# Nanobody mutations at the interface with a bacterial sulfurtransferase

Target, a bacterial sulfurtransferase: MSDITAQEVHKLITDNQGNDNFVILDVRAPQEFASGYIEGAINFNYIASNFKEEIEKLDRNKTYLVYCQSGRRSSAATKIMQELGFEDVYNMQGGFSQWQAENLSVVKE

Starting nanobody (numbered sequentially along the chain): EVQLVESGGGVVQPGGSLRLSCVASRIIFEKGAFAWYRQTPGNQRDWLATILYGGLAFYADSVKGRFTVSRDNAKNTVYLQMNSLRPEDTALYYCRDMTNGYWGQGTLVTVSS

Modelled complex:
């Protein structure tokens, strides 16, 4: 199962702060990202034409936590990553919407 | 056949340590996240820790700092190192395959003088 809950993601982040082998990917549009995101996330727009090209540059040996607004785009993104040879990739169930509903921390740039 | 087998339980004094093992079949263990739970009589199973395929782990607040989960993929084994054990850690300890939902049979840990 490659889906994990917002609460589990929160614990994963808390327990692995400063770990360079852990990467949080926000696959929402830049506009969505600018309005608030999970601290430490980097933005890779799923619907951009170069999405797959940009993902191919990432280190296959790291752990990736992928989220979007609802979980749909990020579910598709994790499948693409698995096809590209990423073996430790997880989708946040319910996306950023669920994260916000559970009152978990949000940052802006 | 699909199998999860916990071992390493026993009787230990407060402040002591134990290391639990969970041996999984190759199919279950491959690319899977695993978790440790424990159960006292009359209560539901409590989640303790989860370890991802790549080795990252996260913990329940009640055990953070005392328990460490690890894995050896070559041996199809997940471990739970339990330090600074307390009487309230007395329970039946279970390993769970988080991909398929399978449970082991459990291993009993008793912390008493």

All structures and binding outcomes described here were computed, and none was measured in an assay.

## CDR2 and the target's hydrophobic patch

Trial 1 introduced L52F/G54Y/A57S into the starting nanobody, the initial baseline. In CDR2, Leu52 lay against target Leu12 and Tyr90, while the backbones of Gly54 and Ala57 hydrogen-bonded to target Asp88 and Asn16, respectively. Predicted binding was reduced, and the mutations were dropped. Phe52 additionally reached target Thr63, and Tyr54 met Asn61, Glu87 and Asp88, but binder Tyr53 lost its backbone bond to target Tyr90. The larger rings may have displaced the loop.

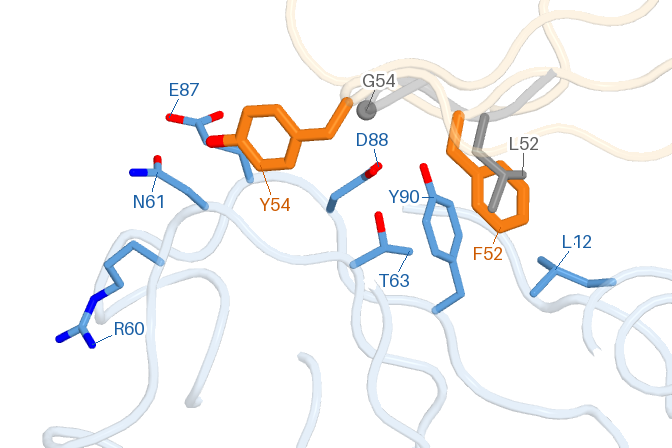
L52F and G54Y near target Leu12, Thr63, Glu87, Asp88 and Tyr90, with old side chains gray, new ones orange and target residues blue. Dashes in these pictures mark polar contacts in a single prediction; some don't hold up in repeat predictions, and the text doesn't count them.

Trial 2 tested Y53S/F58Y/T99K. Tyr53 rested on target Glu87, Phe58 covered the helix residues Glu8, Lys11, Leu12 and Asp15, and Thr99 of CDR3 hydrogen-bonded to the target's Met1 backbone. The set was predicted to be roughly neutral and was not kept. Ser53 formed hydrogen bonds to target Asp88 and Tyr90, and Tyr58 added one to Glu8, but Lys99 found no lasting partner. Gains and losses may have cancelled.

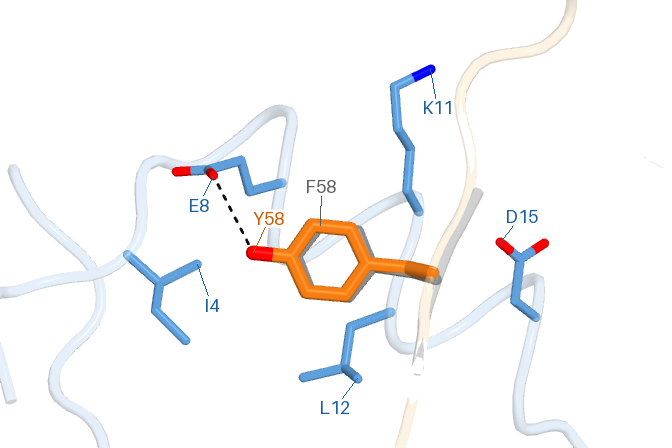
F58Y beside target Glu8, Lys11, Leu12 and Asp15.

Trial 3 made the single mutation L56G, removing a side chain that sat among target Leu12, Asn16, Phe22 and Thr63. Computed binding went down sharply, and the complex could not be modelled reliably. Glycine offers no side chain to bury and loosens the backbone, so Leu56 probably served as a hydrophobic anchor. It was retained.

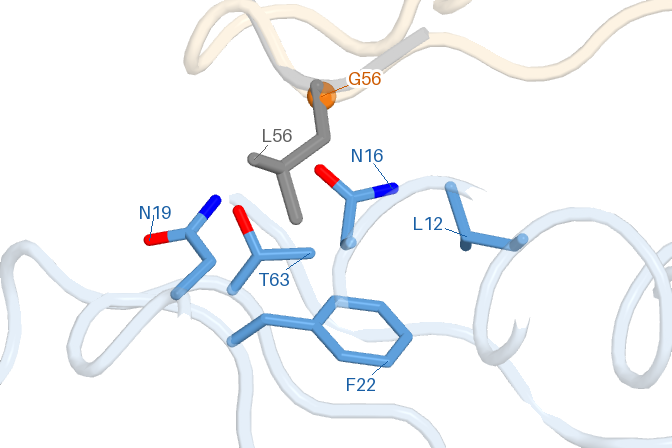
L56G with target Leu12, Asn16, Phe22 and Thr63.

Trial 4 applied L52F alone, at the leucine touching target Leu12 and Tyr90. It was predicted to be strongly deleterious and was rejected. The ring kept those neighbours and reached target Thr63, and binder Asp61 gained a salt bridge to target Lys11. These contacts did not explain the loss, although the site may have been too tight for phenylalanine.

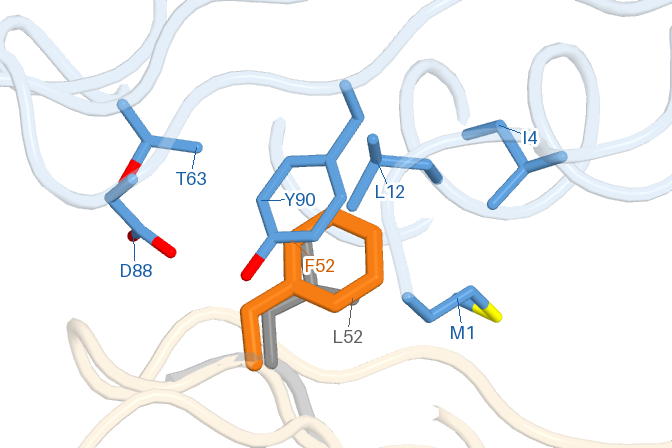
L52F among target Leu12, Thr63, Asp88 and Tyr90.

## The acidic loop and the helix face

Trial 5 combined G54N/L56Y/F58Y, altering the glycine bonded to target Asp88, the leucine against Phe22 and the ring on the helix. Predicted binding was greatly reduced, with no dependable pose, and the baseline stood. Tyr58 had been tolerated in trial 2, so crowding at position 54 or 56 seemed the likelier cause.

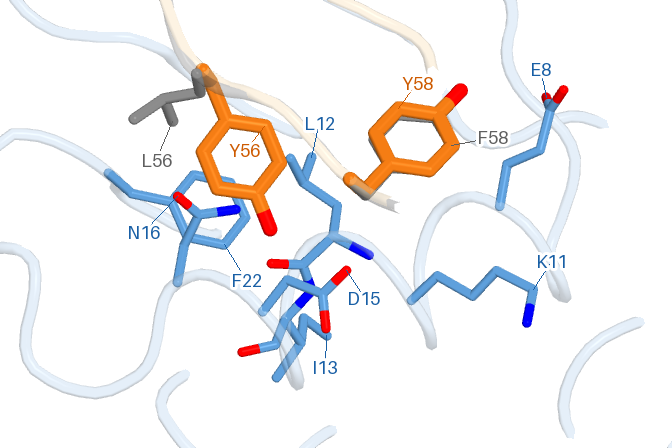
F58Y and L56Y, overlaid on the baseline pose, with target Lys11, Leu12, Asp15, Asn16 and Phe22.

In trial 6, Y53D replaced the tyrosine that lay on target Glu87 and bonded through its backbone to Tyr90. The mutation was predicted to diminish binding severely and was discarded. The backbone bond survived, but Asp53 placed a negative charge beside target Glu87 and Asp88, and binder Lys31 lost its packing and salt bridge with Glu87. Repulsion from this acidic loop was the probable cause.

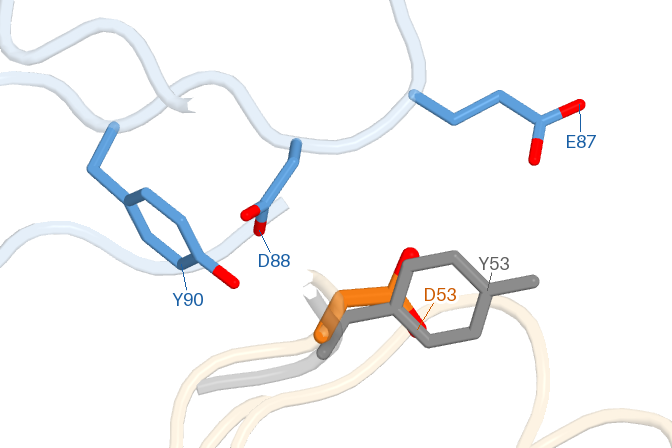
Y53D next to target Glu87, Asp88 and Tyr90.

Trial 7 tested G54D/F58Y/T99K, at residues that contacted target Asp88, the helix and Met1, respectively. Computed binding went far down, no credible complex emerged, and the baseline was kept. Because the other two mutations had appeared in the neutral trial 2, suspicion fell on Asp54, which would bring another carboxylate toward target Asp88.

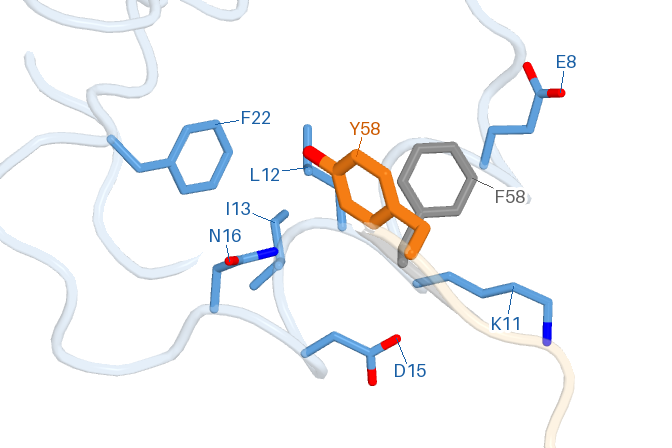
F58Y, overlaid on the baseline pose, with target Glu8, Lys11, Leu12 and Asp15.

Trial 8 introduced K31R/L56I/F58L. Lys31 of CDR1 formed a salt bridge with target Glu87, Leu56 touched Phe22, and both Leu56 and Phe58 met Leu12. The combination was predicted to be highly deleterious and was set aside. Its placement on the target was uncertain. Although each mutation preserved charge or hydrophobicity, a β-branched isoleucine or the loss of a flat ring may have spoiled the fit.

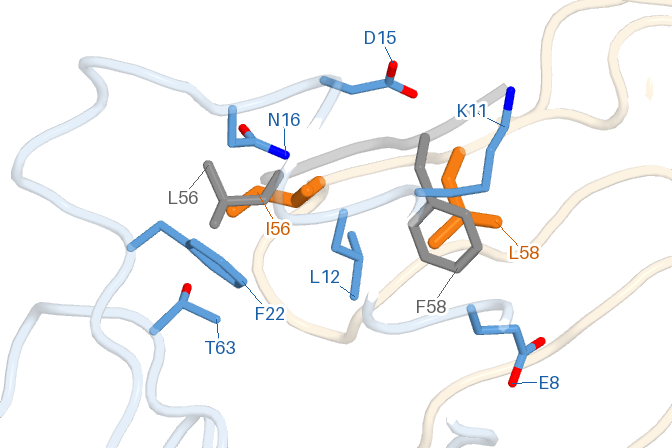
F58L and L56I with target Glu8, Lys11, Leu12, Asp15 and Phe22.

Trial 9 made K31R/F58N/Y59K, changing the partner of target Glu87, the ring over the helix and the tyrosine whose backbone bonded to Asp15. Predicted binding was much reduced, leaving the baseline in place. No trustworthy pose was obtained. A small, polar asparagine would cover target Leu12 poorly, but its effect was not isolated.

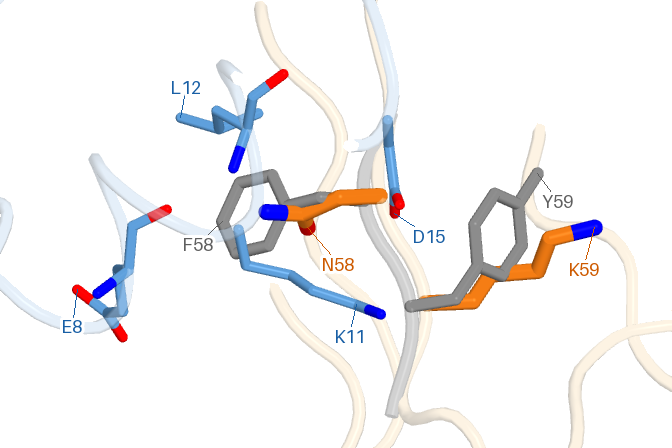
F58N and Y59K facing target Glu8, Lys11, Leu12 and Asp15.

## The CDR2 backbone and neighbouring loops

Trial 10 tested L52I/G54N/L56T. Both leucines touched target Leu12, and the glycine between them bonded to Asp88. The set was predicted to diminish binding greatly, gave no well-defined complex and was dropped. Threonine may have underfilled the space beside target Phe22, or the turn may have needed glycine's flexibility.

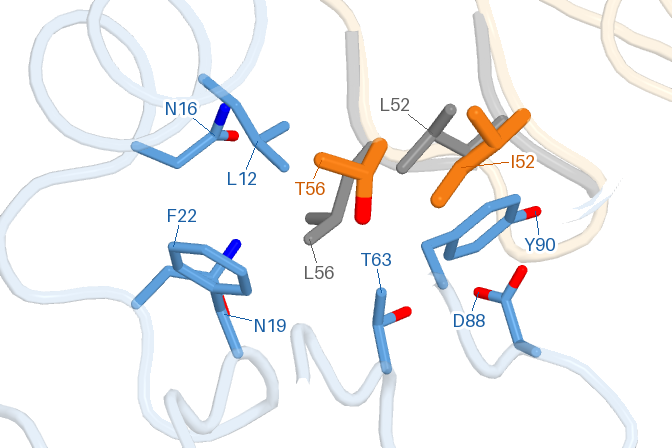
L52I and L56T, overlaid on the baseline pose, with target Leu12, Phe22, Thr63 and Tyr90.

Trial 11 combined L52V/Y53L/T99R. Leu52 lay on target Leu12 and Tyr90, Tyr53 on Glu87, and Thr99 bonded to Met1. Predicted binding was improved, and this variant became the baseline. Val52 contacted target Asp88 and Tyr90, while Leu53 packed against Glu87 and Asp88 and added a backbone bond to Asp88. Arg99 only grazed target Met1 and Gln82.

Elsewhere, binder Ala33 met target Tyr90, framework Trp47 reached Glu8, and Asp61 paired with Lys11, although binder Lys31 no longer packed against Glu87. Smaller side chains at 52 and 53 may have let CDR2 settle closer, but no single mutation could be credited.

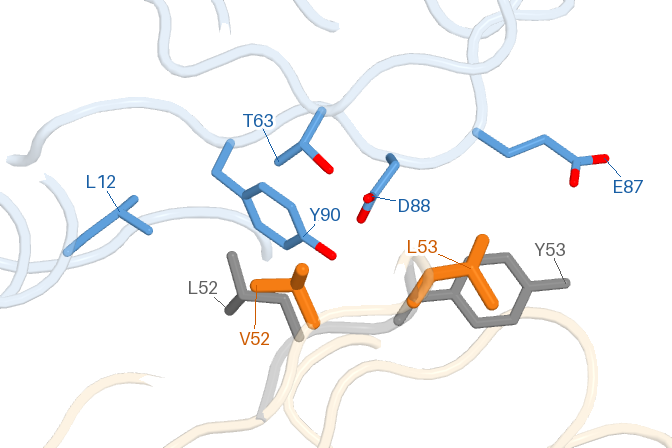
Y53L and L52V with target Leu12, Glu87, Asp88 and Tyr90.

Trial 12 introduced A33V/L53V/N100R. Ala33 sat against target Tyr90, Leu53 lined the acidic loop, and Asn100 brushed Met1. Computed binding went down steeply, without a reliable pose, and the mutations were rejected. Valine may have crowded target Tyr90 from position 33 or disturbed the backbone bonds at 53; a role for Arg100 could not be excluded.

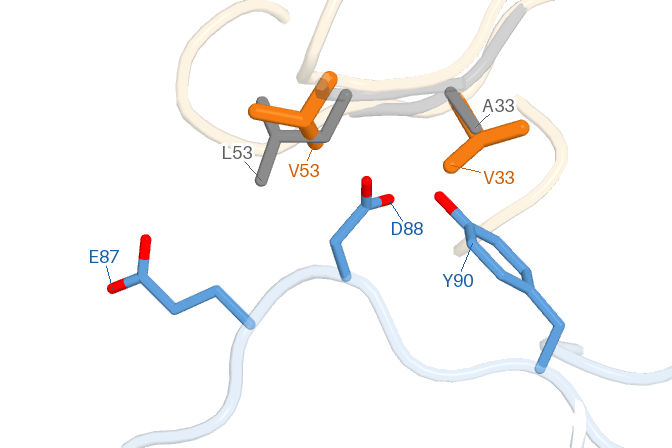
L53V and A33V, overlaid on the baseline pose, near target Glu87, Asp88 and Tyr90.

Trial 13 tested A57N, at an alanine that engaged target Asn16 only through its backbone. Predicted binding was essentially unchanged, so alanine stayed. Asn57 kept that hydrogen bond and added nothing, as would be expected of a side chain pointing away from the target.

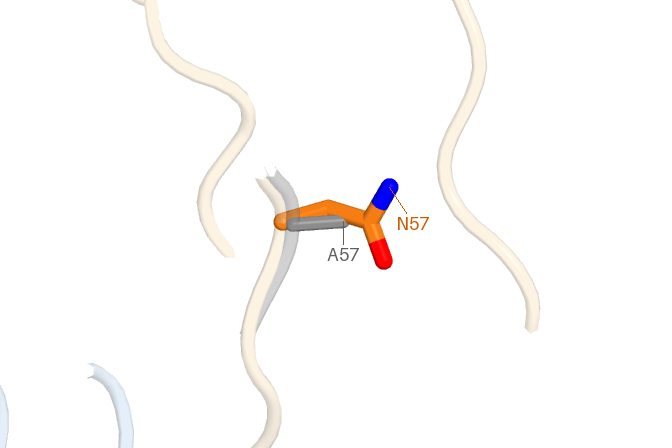
A57N, with no target residue close enough to be drawn.

Trial 14 made A57Q at the same alanine, with its backbone bond to target Asn16. This mutation was predicted to boost binding and was carried into the baseline. Gln57 made only the same bond, and binder Lys31 lost its salt bridge to target Glu87, so the contacts did not account for the gain.

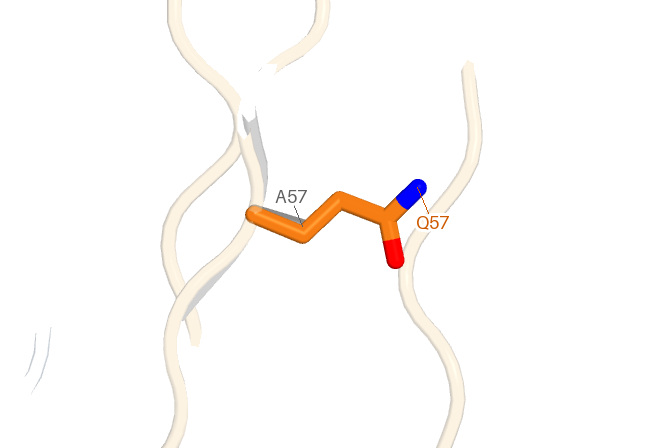
A57Q, with no target residue within drawing range.

## The centre and rim of the interface

Trial 15 applied V52L/L56R/M98Q. Val52 touched target Asp88 and Tyr90, Leu56 lay against Asn16, Phe22 and Thr63, and Met98 of CDR3 rested on Ile4. The set was predicted to be severely deleterious and was not adopted. The nanobody bound differently in the model: Leu52 moved to target Gly85 and Glu87, Arg56 skimmed Met1 and Glu87, and Gln98 engaged Arg60, Glu83 and Leu84. Replacing two hydrophobic contacts with charged or polar groups probably disfavoured the original pose.

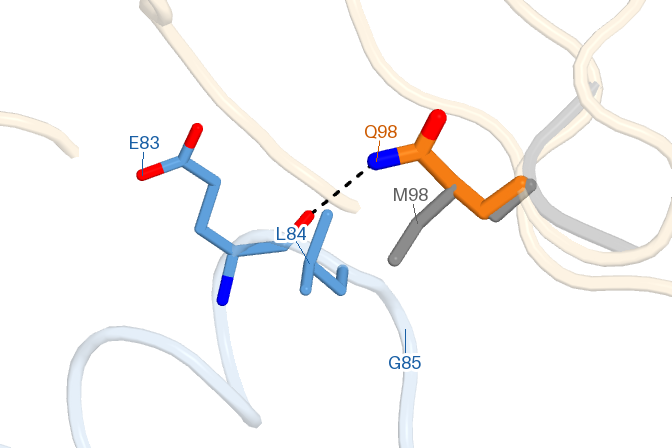
M98Q near target Glu83, Leu84 and Gly85, with the baseline binder overlaid on the new pose.

Trial 16 tested I28D/F58Y/R99K. Ile28 of CDR1 had no persistent target contact, Phe58 covered the helix, and Arg99 now shared a backbone-to-backbone hydrogen bond with target Met1. Predicted binding was sharply reduced, no convincing pose was found, and the baseline held. Tyr58 and Lys99 had been tolerated in trial 2, on an earlier baseline, so Asp28 may have acted indirectly through CDR1 shape or charge.

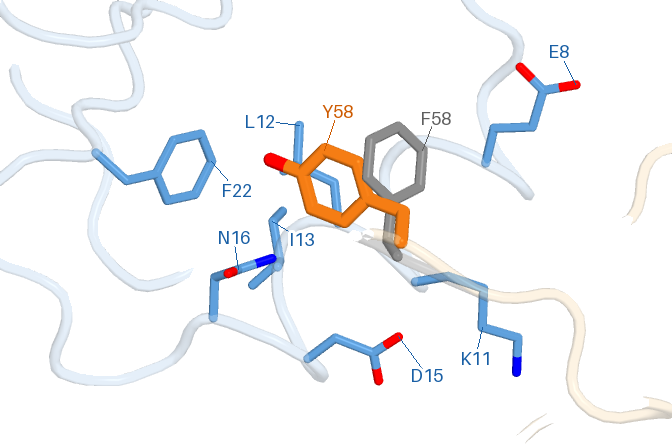
F58Y, overlaid on the baseline pose, against target Glu8, Lys11, Leu12 and Asp15.

Trial 17 combined K31R/V52L/L56N. Lys31 by then scarcely reached target Glu87, Val52 met Asp88 and Tyr90, and Leu56 touched Asn16, Phe22 and Thr63. Computed binding went down substantially, and the variant was discarded. Arg31 restored the salt bridge and Leu52 returned to target Leu12, but Asn56 kept only Asn16. Losing the packing against target Phe22 and Thr63 probably outweighed the recovered charge pair.

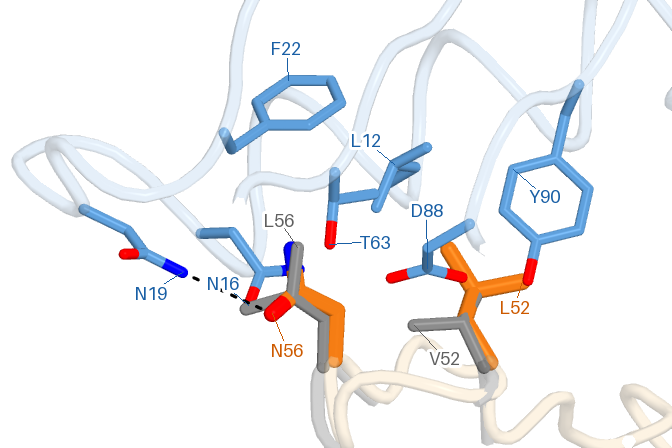
L56N and V52L with target Leu12, Asn16, Phe22, Thr63 and Tyr90.

## What the target wants from a binder

The best design came from trial 14 and carried L52V/Y53L/A57Q/T99R. Its interface was modelled with confidence, and its predicted binding was greatly improved over the start.

Final nanobody: EVQLVESGGGVVQPGGSLRLSCVASRIIFEKGAFAWYRQTPGNQRDWLATIVLGGLQFYADSVKGRFTVSRDNAKNTVYLQMNSLRPEDTALYYCRDMRNGYWGQGTLVTVSS

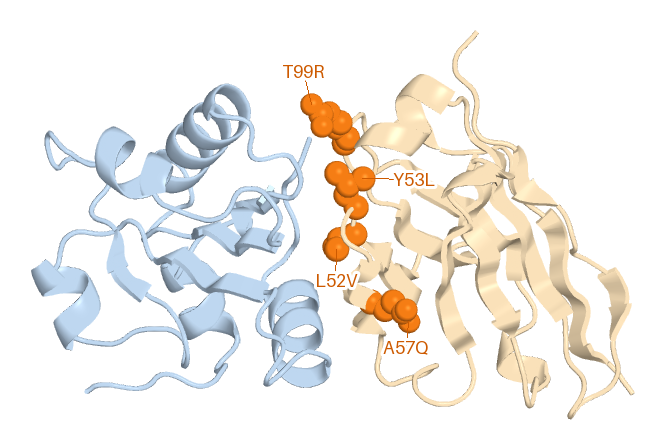
The final complex, with the target pale blue, the binder pale orange and side chains differing from the start as orange spheres.

The predictions favored an interface carried by CDR2, with leucine at 56 against target Phe22 and Thr63 and an aromatic ring at 58 across the helix. Every variant lacking either feature had much lower predicted binding, although only L56G was tested alone. Near target Asp88 and Tyr90, they favored compact, uncharged residues: Ala33, Val52, Leu53 and Gly54.

Backbone hydrogen bonds from binder positions 53, 54, 57 and 59 held the loop to target Tyr90, Asp88, Asn16 and Asp15. Glutamine was preferred at 57, for unclear reasons. Framework Trp47 lay on the helix, Asp61 and Lys64 complemented target Lys11 and Asp15, and CDR3 Met98 and Arg99 met target Ile4 and Met1.

The predictions argued against phenylalanine at 52, replacing Leu56, and acidic side chains facing target Glu87 and Asp88. Added contacts did not compensate when the hydrophobic centre fitted poorly.